# Fitting a nanobody to the helices of a SnoaL-like protein

The site on this bacterial SnoaL-like domain-containing protein poses a mixed chemical problem. Its largely helical surface combines hydrophobic side chains, glycines that leave the backbone exposed, and glutamates that are costly to bury without a polar partner. A binder has to accommodate all three within one footprint.

The target sequence was: MNEHTPAAVAAAYFEALASGDVPTAMAQLSPQVVWHQPGANRFSGEHAGVEGVGALLGGMMEASNGSFQLAVTGPAMVNGELVAVPVRFSGTNADASMDMAGVDLLTVRDGKIAAVHLFSADGAAEDAFWGRV

The starting nanobody was: QVQLVESGGGLVQAGGSLRLSCAASGFFIFFYDLAWFRRAPGKEREFVAAIRGITDSTFYTDSVKGRFTISRDHAKNTVSLQMNSLRPEDTAVYYCAARLISRDPSEPYKYWGQGTRVTVSA

All structures and binding effects described here were computed, and none was measured. Residues are numbered sequentially along each chain, without an antibody numbering scheme. Each variant was made from the best design so far and compared with it.

## Ile101→Val

Ile101→Val, in CDR3, reduced predicted binding and was dropped. The isoleucine had rested against target Glu51, Gly54 and Ala55, whereas valine reached only Ala55. Binder Leu100 also lost target Glu62, while binder Phe28 gained target Met61. In this background, the shorter side chain apparently covered the helix less well.

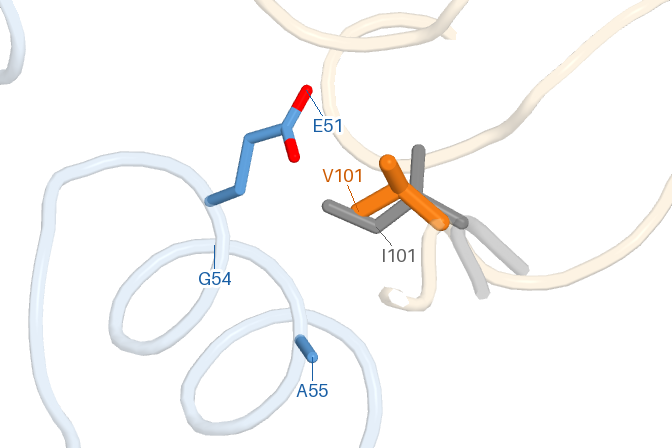
Ile101→Val is shown with the old side chain gray, the new one orange, and target Glu51, Gly54 and Ala55 blue. In every panel, a dashed line is a polar contact in that particular model; the text goes by what most predictions agree on, which may be fewer bonds.

## Tyr32→Ser, Arg52→Asn, Ile54→Thr and Ile101→Ser

Together, Tyr32→Ser, Arg52→Asn, Ile54→Thr and Ile101→Ser were strongly disfavored by the calculation. Tyr32 had hydrogen-bonded to target Glu62, Arg52 had formed a salt bridge with target Glu51, and the isoleucines had covered target Val50, Glu51, Gly54 and Ala55. The variant could not be placed reliably on the target. Small polar replacements probably gave up too much packing and charge pairing, though no single change could be blamed.

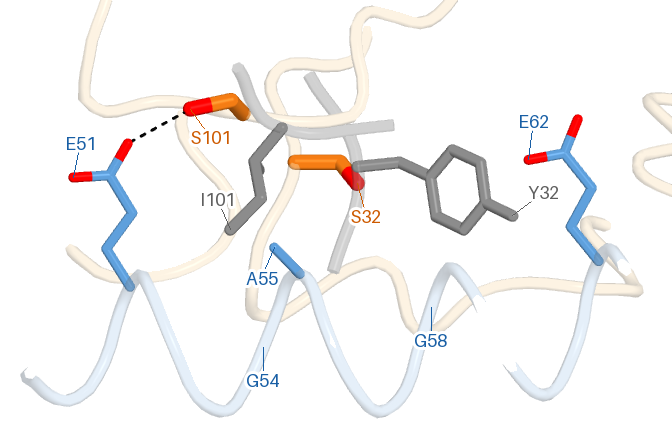
Ile101→Ser and Tyr32→Ser appear with target Glu51, Gly54, Ala55, Gly58 and Glu62.

## Arg99→Lys

With Arg99→Lys in CDR3, predicted binding was essentially unchanged, and the starting design stayed. Neither basic side chain made a lasting contact with the target. Elsewhere, target Glu62 gained a salt bridge to binder Lys110 and lost its contact with binder Leu100, with no evident net effect.

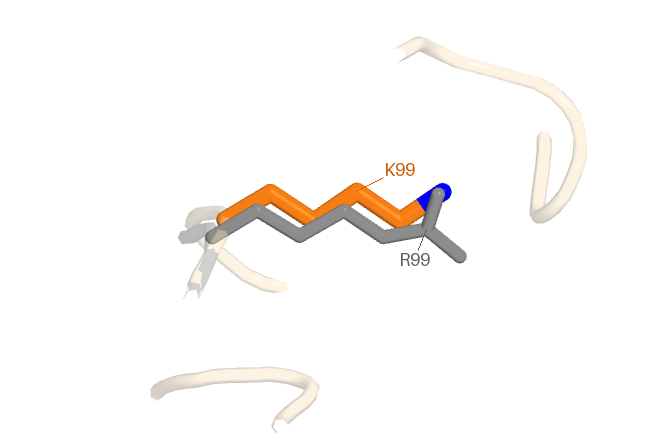
Arg99→Lys is shown with no target residue near enough to draw.

## Phe28→Pro, Arg52→Asn, Ile101→Ala and Asp104→Ser

The combination of Phe28→Pro, Arg52→Asn, Ile101→Ala and Asp104→Ser sent computed binding sharply down. Phe28 had touched target Val22, Arg52 had paired with target Glu51, and Ile101 had lain along the helix, while Asp104 had no steady target partner. No dependable complex emerged. Lost packing, lost charge or a proline constraint on CDR1 could each have contributed.

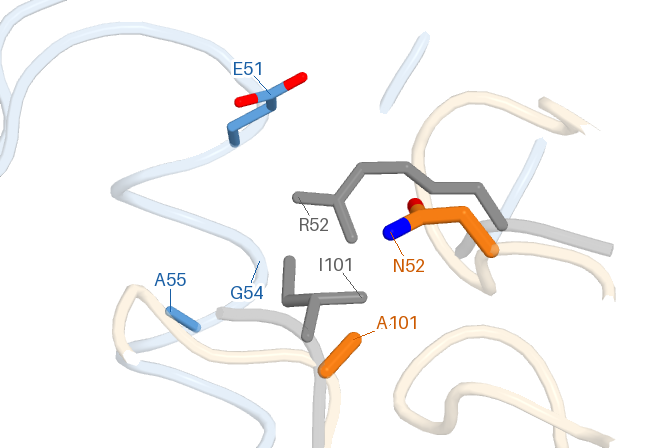
Ile101→Ala and Arg52→Asn are drawn beside target Glu51, Gly54 and Ala55.

## Leu34→Met, Gly53→Ala, Ile101→Val and Tyr111→Arg

The combination of Leu34→Met, Gly53→Ala, Ile101→Val and Tyr111→Arg improved predicted binding, and all four changes were carried forward. Binder positions 34 and 53 had no steady target contact before or after. This time Val101 kept the isoleucine's contacts with target Glu51, Gly54 and Ala55. Arg111 only grazed target Glu62, to which the tyrosine had hydrogen-bonded, and binder Leu100 exchanged target Glu62 for Ala55.

These contacts did not readily explain the gain, and this variant could not apportion credit. It did suggest that valine's fit depended on the surrounding residues.

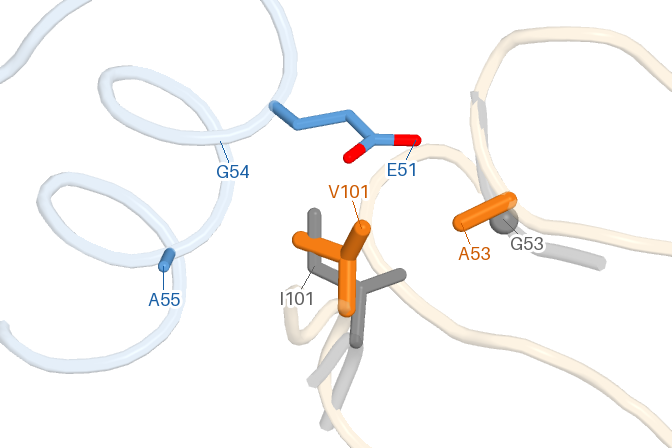
Ile101→Val and Gly53→Ala are drawn with target Glu51, Gly54 and Ala55.

## Phe31→Gly

Phe31→Gly, in CDR1, was predicted to destabilize the complex severely. The ring had spanned two helical segments of the target, touching Val22 and Met26 on one and Gly54 and Leu57 on the other. Without it, the nanobody had no well-defined placement. Glycine presumably emptied the hydrophobic center of the interface and may also have loosened the loop.

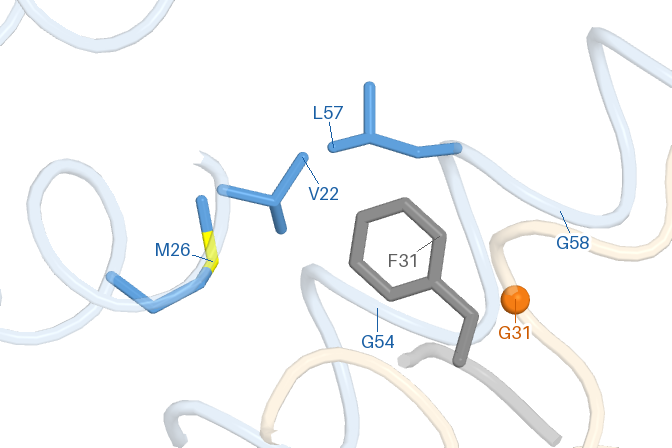
Phe31→Gly is shown among target Val22, Met26, Gly54, Leu57 and Gly58.

## Val101→Asn

After Val101→Asn, computed binding fell steeply. Valine had fitted against target Glu51, Gly54 and Ala55, but the asparagine variant gave no trustworthy arrangement to inspect. The two residues are similar in size, so polarity was a likely cause: an amide pressed against this surface would shed water and find few hydrogen-bond partners.

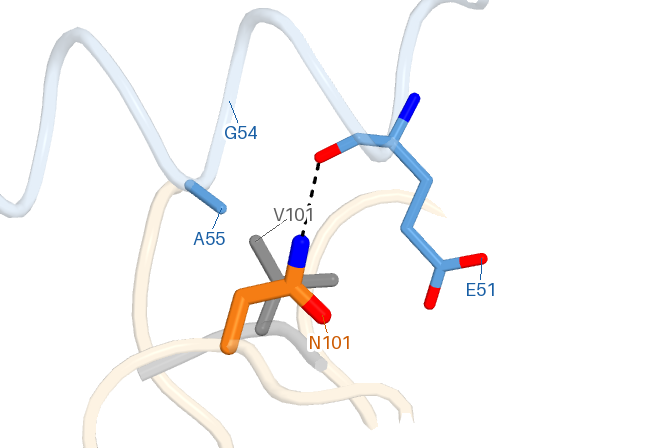
Val101→Asn appears beside target Glu51, Gly54 and Ala55.

## Phe28→Ile

Phe28→Ile, in CDR1, was favored by the calculation and gave the new best design so far. Phenylalanine had touched target Val22, and isoleucine reached both Val22 and Met61. A backbone-to-backbone hydrogen bond also appeared between binder Gly26 and target Gly66, and binder Arg111 formed a salt bridge with target Glu62. The more compact, branched side chain may have let the loop settle closer.

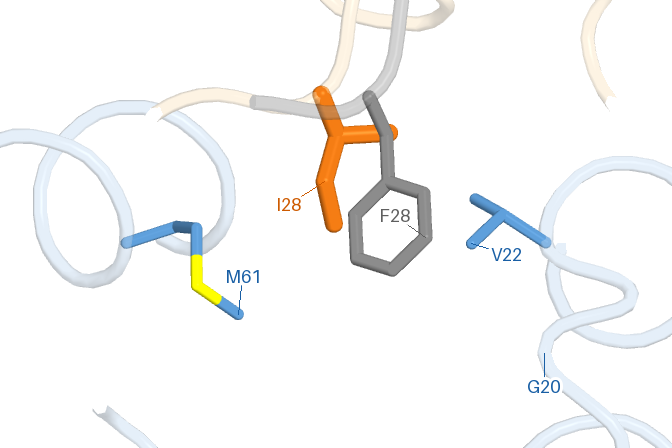
Phe28→Ile is shown with target Gly20, Val22 and Met61.

## Val101→Leu

Val101→Leu greatly reduced predicted binding. Leucine kept target Glu51 but lost Gly54 and Ala55. The disturbance extended to CDR1, where Gly26 lost its hydrogen bond to target Gly66, Ile28 lost target Met61, and Phe31 lost target Met26. Hydrophobicity alone was evidently insufficient. Leucine branches farther from the backbone than valine or isoleucine, and that shape may have shifted the nanobody on the helix.

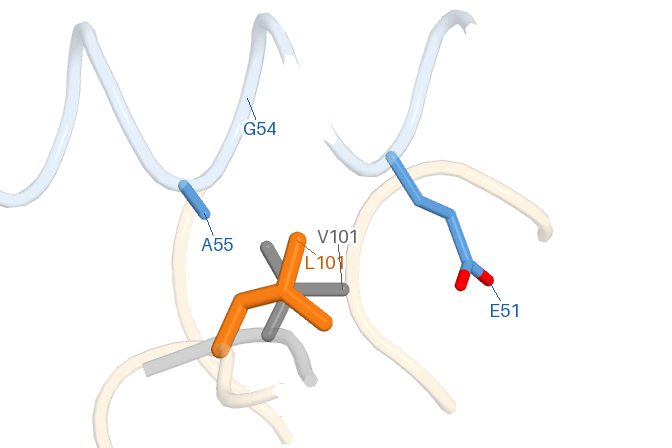
Val101→Leu is drawn with target Glu51, Gly54 and Ala55.

## Arg111→Gly

With Arg111→Gly in CDR3, computed binding went down. The salt bridge to target Glu62 disappeared, and glycine offered no lasting contact in its place. Because no other contacts changed, losing the charge pair was the simplest explanation.

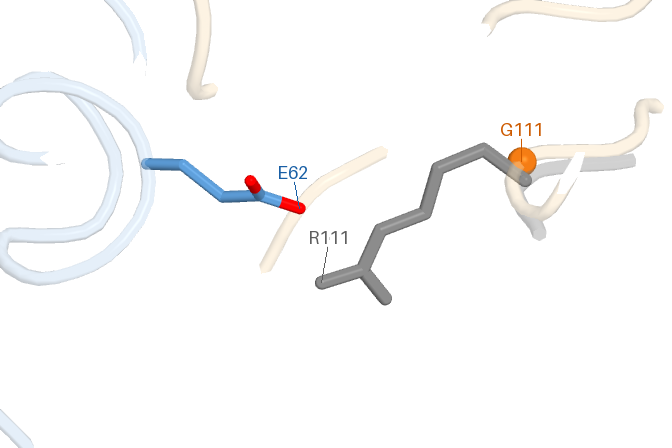
Arg111→Gly appears next to target Glu62.

## Arg103→Asn

Arg103→Asn, also in CDR3, left predicted binding about the same and was not kept. Arginine had formed a salt bridge with target Glu51, which asparagine merely brushed. This bridge seemed to be worth little, perhaps because binder Arg52 already paired with the same glutamate.

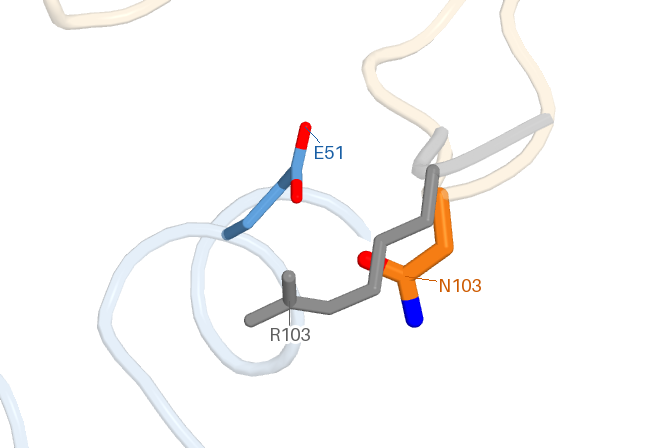
Arg103→Asn is shown beside target Glu51.

## Tyr32→His

Tyr32→His, in CDR1, was neither favored nor disfavored by the calculation, so tyrosine stayed. Its hydrogen bonds to target Glu62 and the backbone of target Gly58 gave way to marginal contacts from histidine. Binder Phe27 meanwhile came to rest against Glu62. That packing may have compensated, or the hydrogen bonds may have offered little over bonds to water.

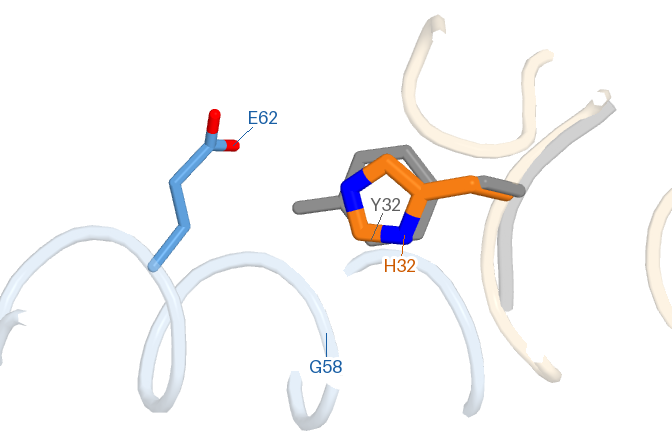
Tyr32→His is drawn with target Gly58 and Glu62.

## Phe27→Arg

Phe27→Arg, in CDR1, was strongly disfavored by the calculation. Phenylalanine had made only glancing contact with target Glu62, yet the arginine variant found no reliable binding position, despite bringing a positive charge near that glutamate. The contacts did not explain so large a loss. Possibly the ring helped to shape CDR1.

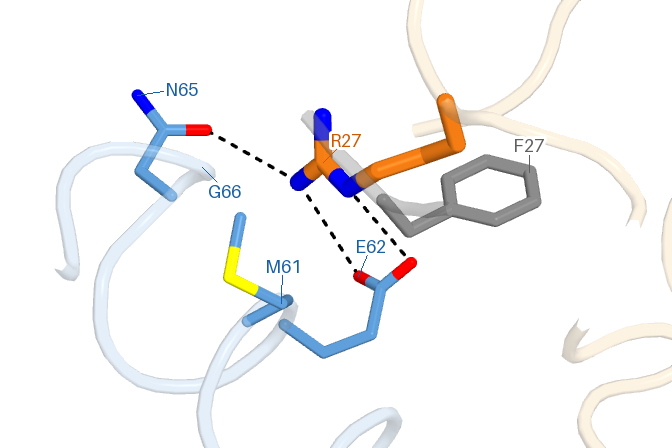
Phe27→Arg appears with target Met61, Glu62, Asn65 and Gly66.

## Arg103→His

After Arg103→His, computed binding held roughly steady, and arginine was retained. The salt bridge to target Glu51 dwindled to a slight touch. As with asparagine, the result suggested that this charge pair was dispensable.

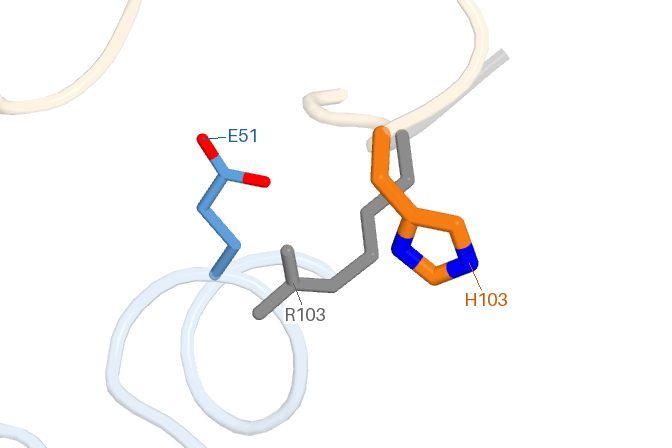
Arg103→His is drawn next to target Glu51.

## Ala53→Gly

Ala53→Gly, which restored the original CDR2 residue, was predicted to destabilize the complex markedly. Alanine had no steady target contact, and glycine only skimmed target Glu51. Binder Ile54 gained target Gly54, but binder Ile28 lost target Val22 and Met61, and binder Gly26 lost its hydrogen bond to target Gly66.

This reversal isolated one of the four earlier changes and showed that it mattered in this background. Alanine restricts the backbone more than glycine, so it may have held CDR2 in a shape that let CDR1 seat as well.

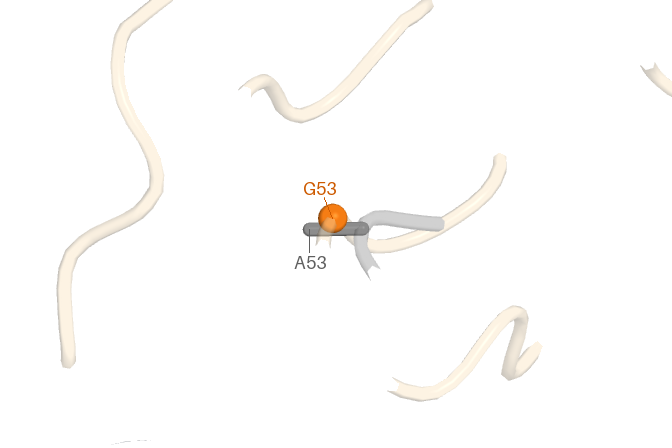
Ala53→Gly is shown without target residues, none being close enough to draw.

## Ile54→Met

Ile54→Met, in CDR2, was predicted to stabilize the complex and was carried forward. Isoleucine had touched target Val50 and Glu51, whereas methionine touched target Val50 and Gly54. Binder Phe27 also gained packing against target Glu62. The flexible, unbranched side chain probably lay more easily over the backbone exposed at the target's glycine.

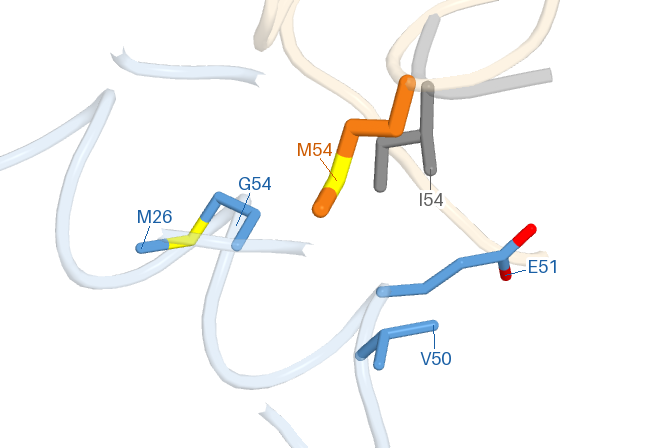
Binder Ile54→Met appears with target Met26, Val50, Glu51 and Gly54.

## Arg111→Tyr

Arg111→Tyr, another return to a starting residue, reduced predicted binding. Tyrosine replaced the salt bridge to target Glu62 with a hydrogen bond and packing. That glutamate also gained a salt bridge to binder Lys110 and lost its contact with binder Phe27. Taken with the glycine variant, this suggested that positive charge was useful at position 111 and that a neighboring lysine could not fully substitute.

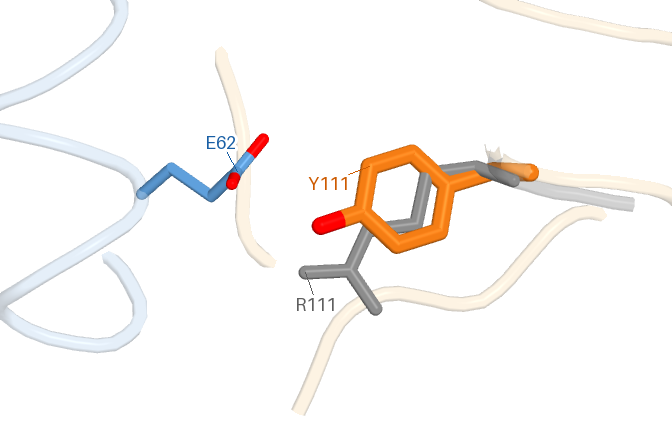
Arg111→Tyr is shown beside target Glu62.

## Ile28→Val

With Ile28→Val, predicted binding was effectively unchanged, and isoleucine stayed. Valine kept the contacts with target Val22 and Met61. Both residues branch at the beta carbon, and that compact shape seemed sufficient without isoleucine's extra carbon.

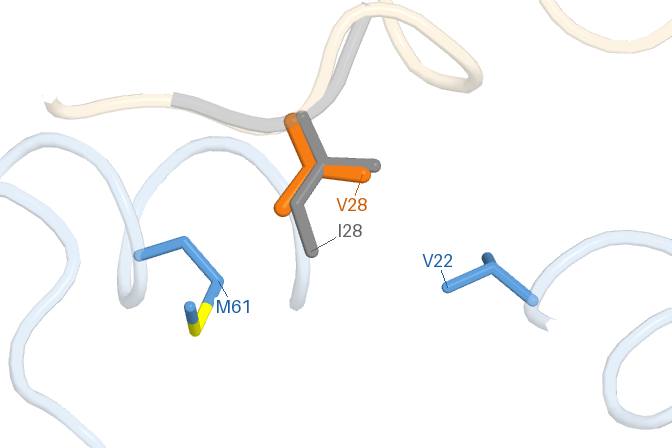
Ile28→Val is drawn with target Val22 and Met61.

## The final design and what this target wants

The best design overall was the variant that introduced Ile54→Met, which also carried Phe28→Ile, Leu34→Met, Gly53→Ala, Ile101→Val and Tyr111→Arg. Its predicted binding was greatly improved over the start, and its interface was modelled with confidence.

Its sequence was: QVQLVESGGGLVQAGGSLRLSCAASGFIIFFYDMAWFRRAPGKEREFVAAIRAMTDSTFYTDSVKGRFTISRDHAKNTVSLQMNSLRPEDTAVYYCAARLVSRDPSEPYKRWGQGTRVTVSA

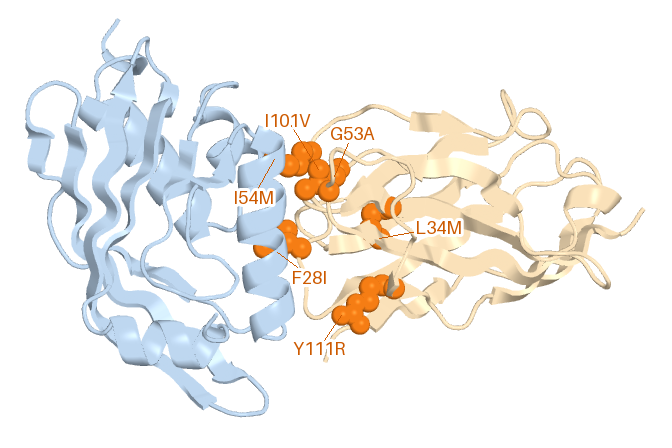
The whole final complex is shown with the target pale blue, the binder pale orange, and side chains that differ from the start as orange spheres.

The predictions favored a closely fitted hydrophobic center. In CDR1, this meant the Phe31 ring between the target's helical segments, Phe30 beside it on target Val22, Pro23 and Met26, and isoleucine or valine at position 28 against target Val22 and Met61. Binder Met54, Leu100 and Val101 covered the target helix from Val50 to Gly58. Position 101 appeared to need a beta-branched hydrophobic residue, with isoleucine preferred in the starting design and valine fitting after the accompanying changes.

Around that center, the favored design paired binder Arg111 with target Glu62 and binder Arg52 with target Glu51, although Arg52 was never changed alone. The Arg103 salt bridge and the Tyr32 hydrogen bonds were replaceable. The calculation also favored keeping binder Ala53 and Phe27, whose importance exceeded their direct contacts, while the contribution of binder Met34 remained unknown.

The predictions argued against glycine at binder positions 31, 53 or 111, asparagine or leucine at 101, arginine at 27, a return to tyrosine at 111, and trading several interface residues at once for small or polar ones.